The target is a CENP-V/GFA domain-containing protein from Eurotiomycetidae fungi, and the sequence used may be just one domain of it. The site is a surface of strands and loops, which an 85-residue minibinder meets with its second and third helices and the loop between them. Every structure here is computed, and every verdict on binding comes from those structures rather than from measurement.

Target sequence: MSFKGICNCGNIQVSLDQQPEVTLICHCRNCTKAGGGPFSINYAVEDSTANINDPHASLKIYEDANTDSGNRIQRQFCGNCGSPILSKSPKYPRMSIFKAMLFEELSPPSMEVFTGSRVGFLEPIEGAEQG

Starting binder: GEEEEIRRKLTEFARELARLFRELLEKVNSSRARQALEQAYLFFRFLIFNHDGFDGNNRNEEELYRIAQAVARYMLRVYEESQRR

In silico complex, binder last:
């Protein structure tokens, strides 16, 4: 039995071996622009535990930043419906950061990061570590 | 200067966090606690290697240091809760 997510149009399906116990919230500006919400909420998983089924070849990649160190974030999204799917780093390929709202169930957040960028009408989530 | 000092402290704390992760991972027996520790540590690793991509602007290392501290607090809480069973 696996834990499944799907983009808005259905073209891209994601499965994880199991539902992760927690999500992670990022308030950074690039996350809020990429998803159009006040923060991103994510499942961070080992790449080997995830499978992306994309029979229509709808998955597209945007290179979000290019630094002097060569570190880049690839934001992958559905080219048909625009749904954000995951973030990857070529320099850290063992990990995938899936957008948790794609999935059937939403685990509670363990932490919020980049909280200096939290939009002013939101309060810290009780029980989540603040960073 | 002051920025070099903060960068040095972040590097040192990241190494200590890796050691903490390994120590706690050996001590927890629950697959749920293990998964929580692994998820938190992997997320931290992703952030420190790619911080420019998440920020959209260069941020000083002080914010990454605060994030590392939050990760450490979470990992210790996972461990403590796993010991109560």
């Amino acid at each position: 039995m696996s834990f499944k997510g799907i983009c808005n149009c259905g073209n891209i399906q994601v499965s994880l071996d199991q539902q992760p116990e927690v999500t992670l919230i990022c308030h950074c500006r690039n996350c809020t622009k990429a998803g159009g919400g006040p923060f991103s909420i994510n499942y961070a998983v080992e790449d080997s535990t995830a499978n992306i089924n994309d029979p229509h070849a709808s998955l597209k990649i945007y290179e979000d930043a290019n630094t002097d160190s060569g570190n880049r974030i690839q934001r992958q999204f559905c080219g048909n419906c625009g749904s954000p799917i995951l973030s990857k780093s070529p320099k850290y390929p063992r990990m995938s950061i899936f957008k948790a709202m794609l999935f059937e169930e939403l685990s509670p957040p363990s932490m919020e990061v980049f909280t200096g960028s939290r939009v002013g009408f939101l309060e810290p989530i009780e029980g989540a570590e603040q960073g | 200067g002051e920025e070099e000092e903060i960068r040095r402290k972040l590097t040192e704390f990241a190494r200590e966090l890796a050691r903490l992760f390994r120590e706690l991972l050996e001590k927890v027996n629950s697959s749920r606690a293990r998964q929580a520790l692994e998820q938190a540590y992997l997320f931290f690793r992703f952030l420190i290697f790619n911080h420019d991509g998440f920020d959209g602007n260069n941020r000083n290392e002080e914010e990454l240091y605060r994030i590392a501290q939050a990760v450490a607090r979470y990992m210790l809480r996972v461990y403590e809760e796993s010991q109560r069973r």

Each mutant is built on the running best, initially this starting binder, and compared with it.

## G53N

Does binding survive G53N intact? Yes, it is predicted to stay about the same. The binder's G53, in the loop between the helices, forms a backbone hydrogen bond to the target's N30. Asparagine keeps that bond, which needs no particular side chain, and also rests against the target's I73. The extra contact brings no clear benefit, so glycine stays.

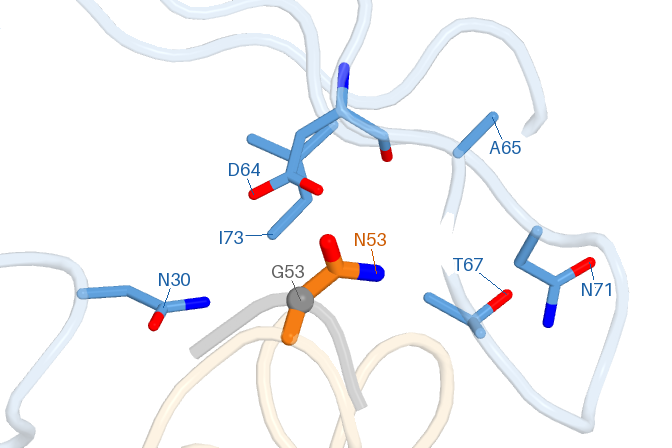
G53N near the target's N30, N71 and I73, with the old side chain in gray, the new one in orange and target residues in blue. Only one of the repeated predictions is pictured each time, with dashes for its possible hydrogen bonds; a bond that most other predictions lack is treated as absent in the text.

## F54Y

Does F54Y bring about stronger binding than that of the running best? No, predicted binding roughly matches it. From the same loop, the binder's F54 lies against the target's C28, C31, I73 and F114. Tyrosine retains only I73 and adds a backbone hydrogen bond to the target's N30. The original ring contacts appear replaceable, but the exchange is not carried forward.

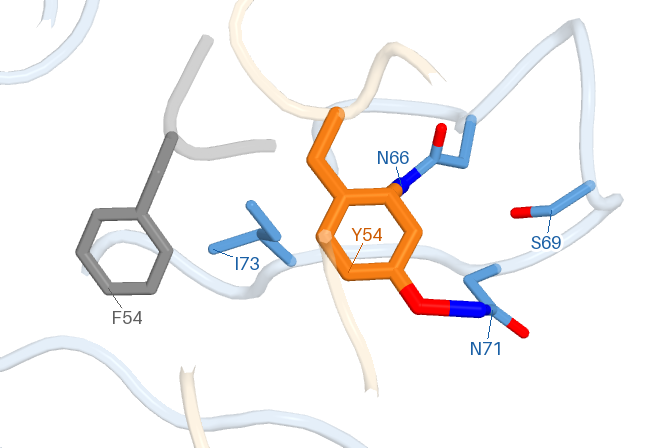
F54Y with the target's N66, S69, N71 and I73, the old binder laid onto the new pose.

## F43R

Would passing over F43R mean missing a better binder? No, predicted binding declines sharply. The binder's F43, on helix 2, sits among the target's L24, A44, M111 and V113, all nonpolar. Arginine only grazes the target's V22, A44 and S110, and neighboring binder residues lose contacts too. A flexible, charged side chain is probably a poor substitute for a ring that covers this greasy patch.

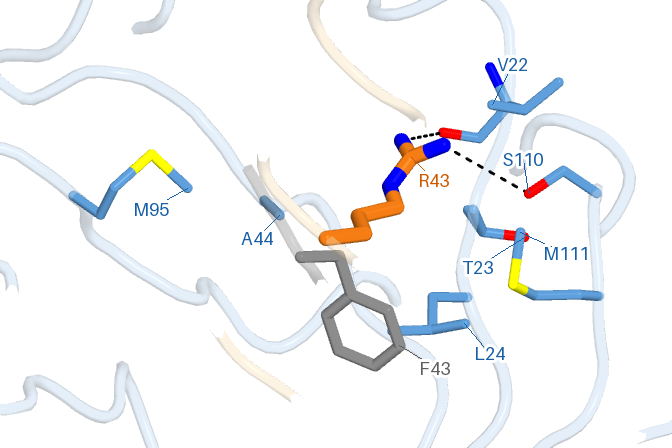
F43R with the target's V22, L24, A44, S110 and M111.

## F43Y+A70Y+R73K

Does binding come through F43Y+A70Y+R73K intact? No, it is predicted to weaken greatly. The mutant cannot be placed reliably on the target, so there are no new contacts to interpret. It adds a hydroxyl to the binder's F43 ring and alters two helix 3 residues facing the target's E129, enlarging A70 and shortening R73. Polarity in the nonpolar patch or crowding near E129 could be responsible, but the three substitutions cannot be separated.

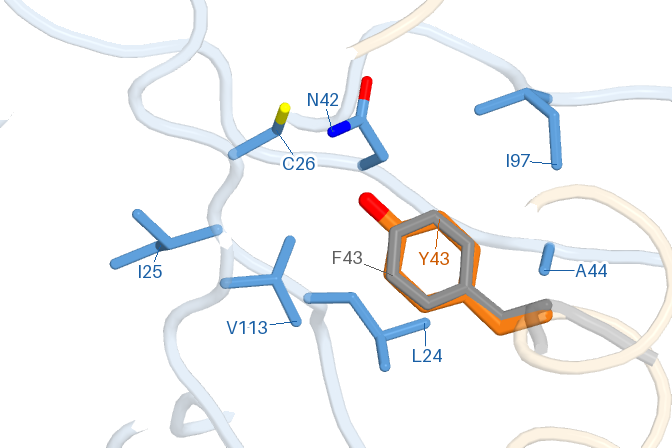
F43Y with the target's L24, A44, I97 and V113.

## A70E

Does A70E make binding stronger? No, the prediction is much weaker binding. The binder's small A70 rests on the target's E129. Glutamate reaches further, touching the target's M111 and E129 through G131 and hydrogen-bonding to the backbone of E112 and G131. Meanwhile the binder's I67 loses its contact with G131, and R73 its close packing with E129. The likely lesson is that a long side chain crowds this spot, and a negative charge beside E129 may add to the cost.

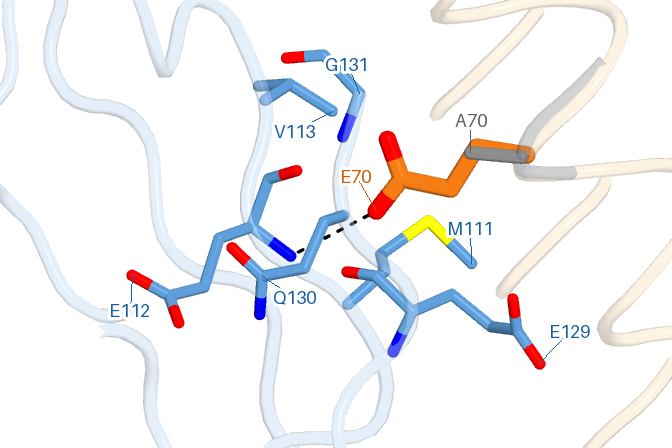
A70E with the target's M111, E112, E129, Q130 and G131.

## F46S

Would skipping F46S mean overlooking a better binder? No, binding is predicted to decline. The binder's F46, one helical turn from F43, spans the target's I73, K88, S89, M95 and I97. Serine reaches only M95, and the binder's loop loses several contacts as well. A small polar group presumably leaves empty a space that the ring fills.

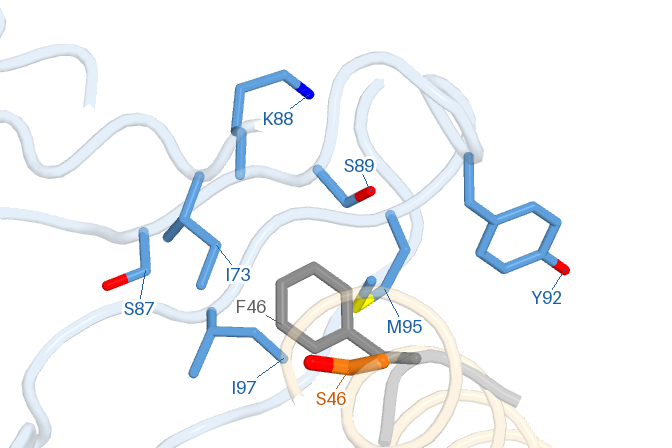
F46S with the target's I73, K88, S89, M95 and I97.

## R45I+F49N+Y74I

Does binding withstand R45I+F49N+Y74I? No, it weakens greatly in the model. On binder helix 2, I45 touches the target's Y92 as arginine did, while N49 trades a backbone hydrogen bond to the target's N71 for contact with Y92. On helix 3, I74 keeps the tyrosine's partners, the target's S110 and M111, and adds E129. The binder's N50 and G53 also lose hydrogen bonds. Removing two aromatic rings may cost nonpolar surface, though no single substitution can be blamed.

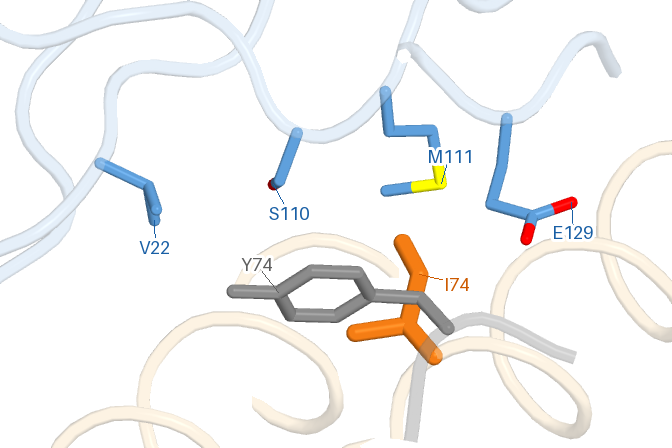
Y74I with the target's V22, S110, M111 and E129.

## N50W+E63I+R77T

Does N50W+E63I+R77T improve on the running best? No, predicted binding is far weaker, and no dependable pose emerges. In the running best, the binder's loop residue N50 hydrogen-bonds to the target's S89. On helix 3, E63 lies against the target's F114, and R77 forms a salt bridge with E129. Tryptophan is much bulkier than asparagine, and threonine cannot make that bridge, but which change matters remains unknown.

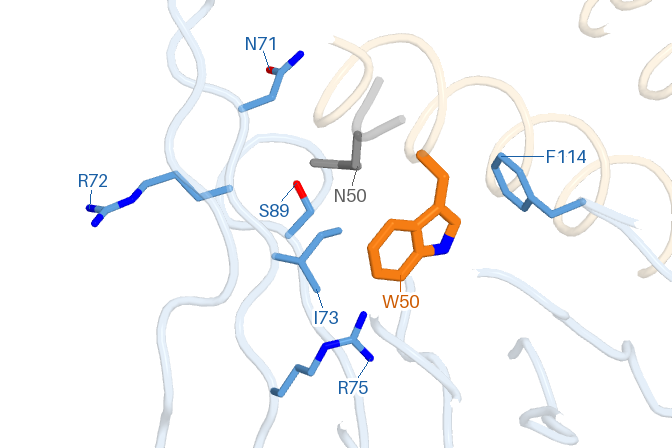
N50W with the target's N71, I73, S89 and F114, the mutant laid onto the earlier design's pose.

## R45E+A70Q+R73K

Would leaving out R45E+A70Q+R73K cost us a better binder? No, predicted binding falls steeply. The binder's E45 still touches the target's Y92. K73 preserves the salt bridge to the target's E129 but lacks arginine's hydrogen bond to the Q130 backbone, and Q70 contacts Q130 instead of E129. Since glutamine is neutral, the result fits the idea that size alone causes trouble at position 70, although the other substitutions may contribute.

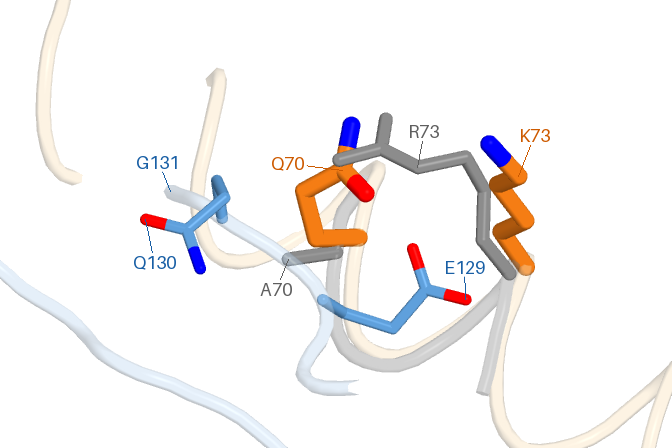
A70Q+R73K with the target's E129, Q130 and G131.

## R32W+R45W+D52T

Does binding survive R32W+R45W+D52T intact? No, it is expected to weaken. On binder helix 2, W32 still touches the target's E21 but cannot form arginine's salt bridge, and W45 remains against the target's Y92. In the binder's loop, T52 loses aspartate's contact with the target's T67, and nearby loop contacts rearrange. Losing the charge pair at E21 is one plausible cause among several.

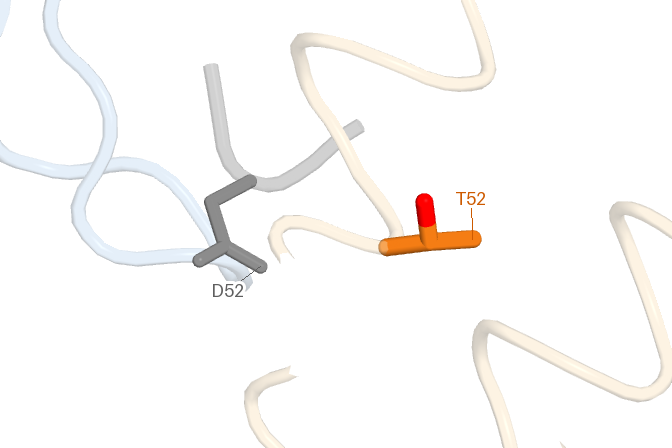
D52T, the old binder laid onto the new pose, with no target residue close enough to be drawn.

## I67V

Does I67V bring about stronger binding? No, the modelled binding is about equal. The binder's I67, on helix 3, contacts the target's V113, F114 and G131. Valine, one carbon smaller, gives up G131 but holds both hydrophobic partners, which may be all this position needs. Isoleucine stays.

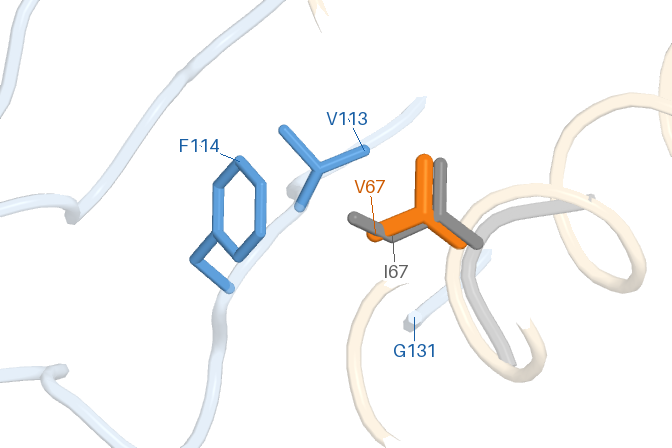
I67V with the target's V113, F114 and G131.

## R73E

Would setting R73E aside mean missing a better binder? No, it is predicted to bind about the same. Reversing this binder charge removes the salt bridge to the target's E129 and the hydrogen bond to the Q130 backbone, though glutamate still touches E129. Those bonds seem dispensable, perhaps because water competes for them or because the binder's R77 also pairs with E129. Arginine is retained.

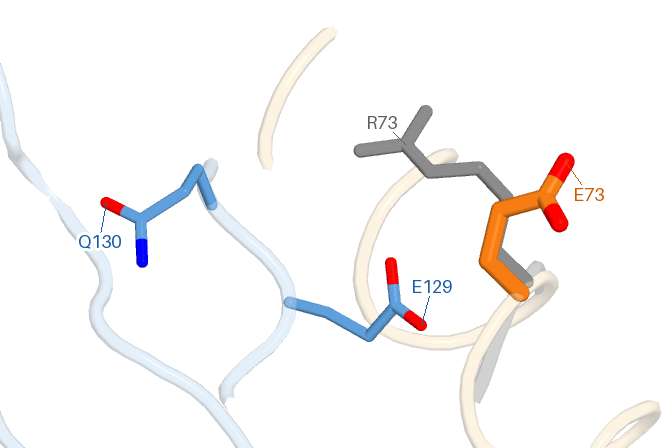
R73E with the target's E129 and Q130.

## R59P+A70M+R73K

Does binding hold up under R59P+A70M+R73K? No, the computed binding is much weaker. Binder position 59 makes no lasting target contact as either residue, though proline could disturb helix 3. K73 touches the target's E129 without a salt bridge, while M70 spreads across the target's M111 and E129 through G131. Since position 73 tolerates even charge reversal, suspicion falls more on the proline or on bulk at position 70.

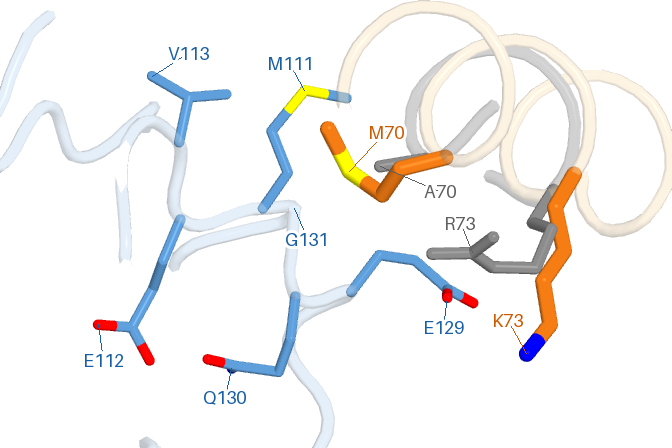
A70M+R73K with the target's M111, E129, Q130 and G131.

## F54S

Does F54S give stronger binding than the running best? No, the two are about level in the prediction. Serine abandons all the contacts of the binder's F54 and merely brushes the target's N66, while the binder's H51 picks up contact with the target's F114. Together with F54Y, this suggests that the loop's ring contributes little, however well placed it looks. The running best is unchanged.

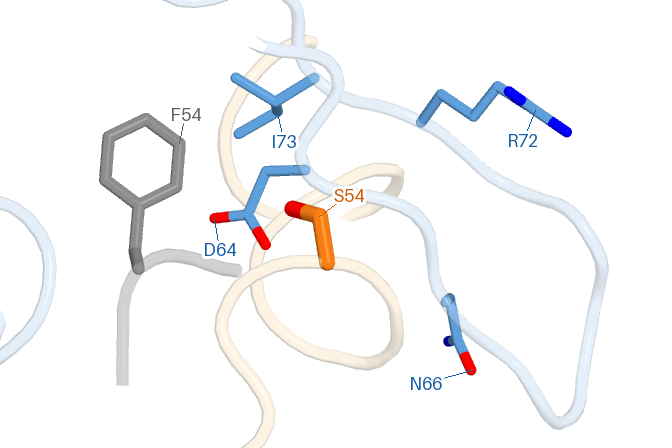
F54S with the target's D64, N66, R72 and I73, the old binder laid onto the new pose.

## A40V

Would passing over A40V mean missing a better binder? Yes, it is predicted to bind better and becomes the running best. The binder's A40, a turn before F43 on helix 2, makes no consistent target contact. Valine reaches the target's M111, probably extending the hydrophobic patch around F43. Nearby, the binder's Q35 and Q39 gain contacts with the target's loop at P20 and E21, including a hydrogen bond from Q39 to the E21 backbone.

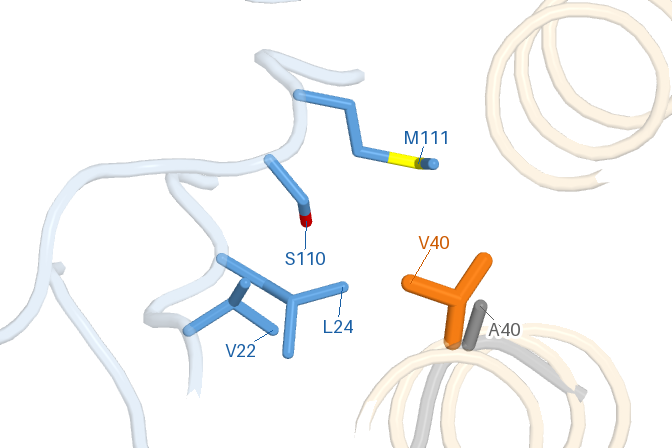
A40V with the target's V22, L24, S110 and M111.

## L47I

Does binding survive L47I intact? Yes, predicted binding stays close to that of the A40V design. There, the binder's L47 on helix 2 touches the target's F114. Isoleucine keeps this contact and adds V113, while the binder's L42 loses the target's Y92. Either hydrophobic shape appears to suit the spot, and leucine stays.

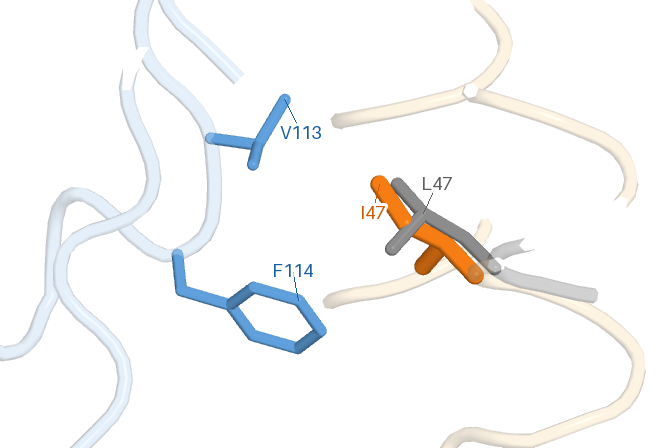
L47I with the target's V113 and F114.

## A36V+Q39R+F43Y

Does A36V+Q39R+F43Y strengthen binding? No, it is predicted to weaken it severely. All three lie on binder helix 2. V36 meets the target's E21 more fully than alanine did, but R39 exchanges hydrogen bonds to the target's E21 and V22 backbone for one to A44. Y43 keeps the target's L24, A44 and I97 and loses V113, and the binder's Q35 lets go of E21. A loosened hold on that loop or a hydroxyl among nonpolar residues could explain the drop.

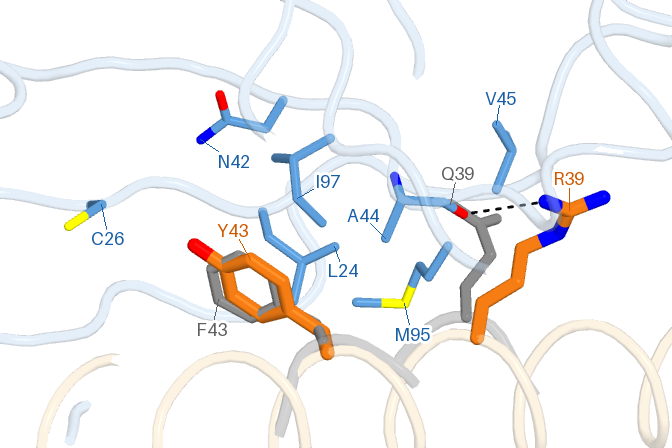
Q39R+F43Y with the target's L24, A44, M95 and I97.

## F46Q

Would skipping F46Q mean losing a better binder? No, modelled binding declines. At this binder position, glutamine keeps the target's S89, M95 and I97 but loses I73 and K88. It reaches further than serine, yet both fall short, which suggests the site wants the broad, nonpolar face of a ring.

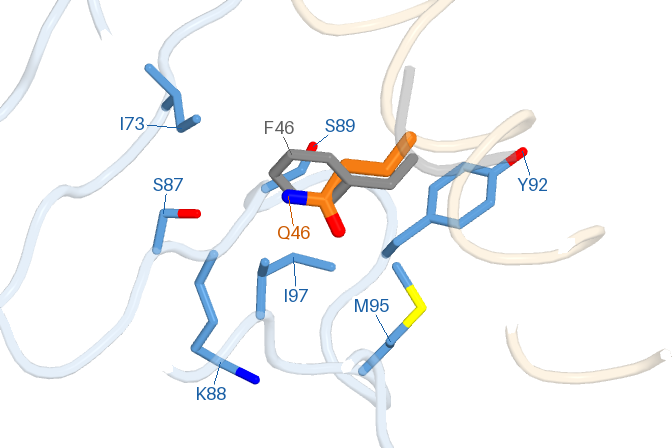
F46Q with the target's I73, K88, S89, M95 and I97.

## Q35R+Q39E+E61L

Does binding survive Q35R+Q39E+E61L intact? Yes, and it is predicted to improve, making this the running best. On binder helix 2, R35 replaces glutamine's hydrogen bond to the target's E21 backbone with a salt bridge to its side chain, and also touches Q18. E39 preserves the hydrogen bonds to the target's E21 and V22 backbone, where a carboxylate can accept from amide groups. Position 61 on helix 3 has no stable target contact before or after. Better pairing with the E21 loop is a plausible explanation, but none of the three is tested alone.

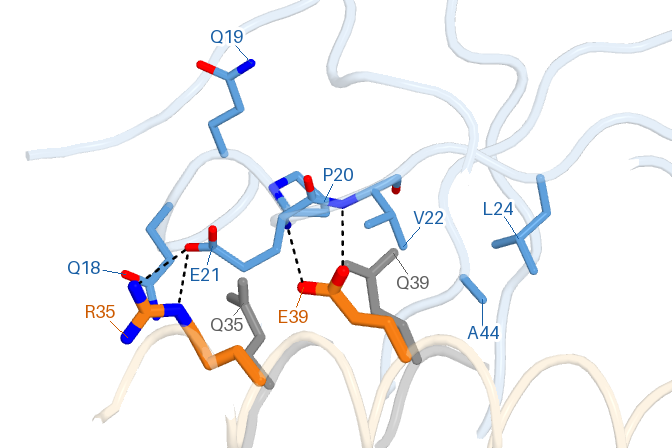
Q35R+Q39E with the target's Q18, P20, E21 and V22.

## What the target wants

The best design overall carries Q35R+Q39E+A40V+E61L. It is predicted to bind better than the start, with a confidently modelled interface.

Final binder: GEEEEIRRKLTEFARELARLFRELLEKVNSSRARRALEEVYLFFRFLIFNHDGFDGNNRNLEELYRIAQAVARYMLRVYEESQRR

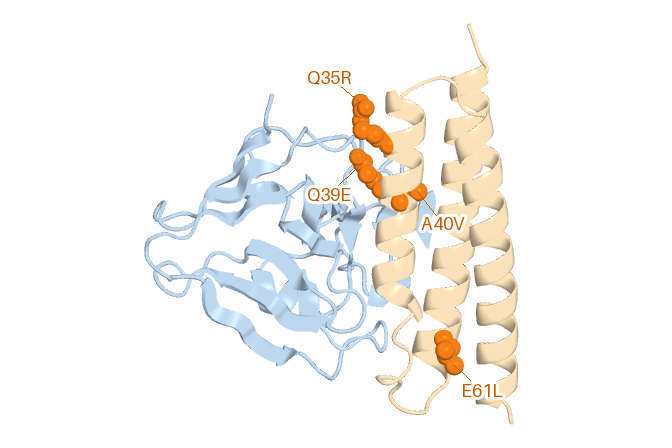
The whole final complex, with the target in pale blue, the binder in pale orange and side chains that differ from the start as orange spheres.

The predictions favor a hydrophobic center on binder helix 2: F43 against the target's L24 and V113, F46 against its I73 and I97, and V40 reaching M111. Aliphatic side chains at binder positions 47 and 67 suit the target's V113 and F114. At the edge, the favored design pairs the binder's R32 and R35 with the target's E21, while E39 hydrogen-bonds to that loop's backbone. On helix 3, it keeps Y74 on the target's M111 and R77 paired with E129, though neither is tested alone. Binder positions 53, 54 and 73 look tolerant.

The predictions disfavor charged or polar replacements for the binder's F43 and F46. They also favor keeping position 70 small, since every mutant that enlarges it fares far worse, even when it touches more of the target.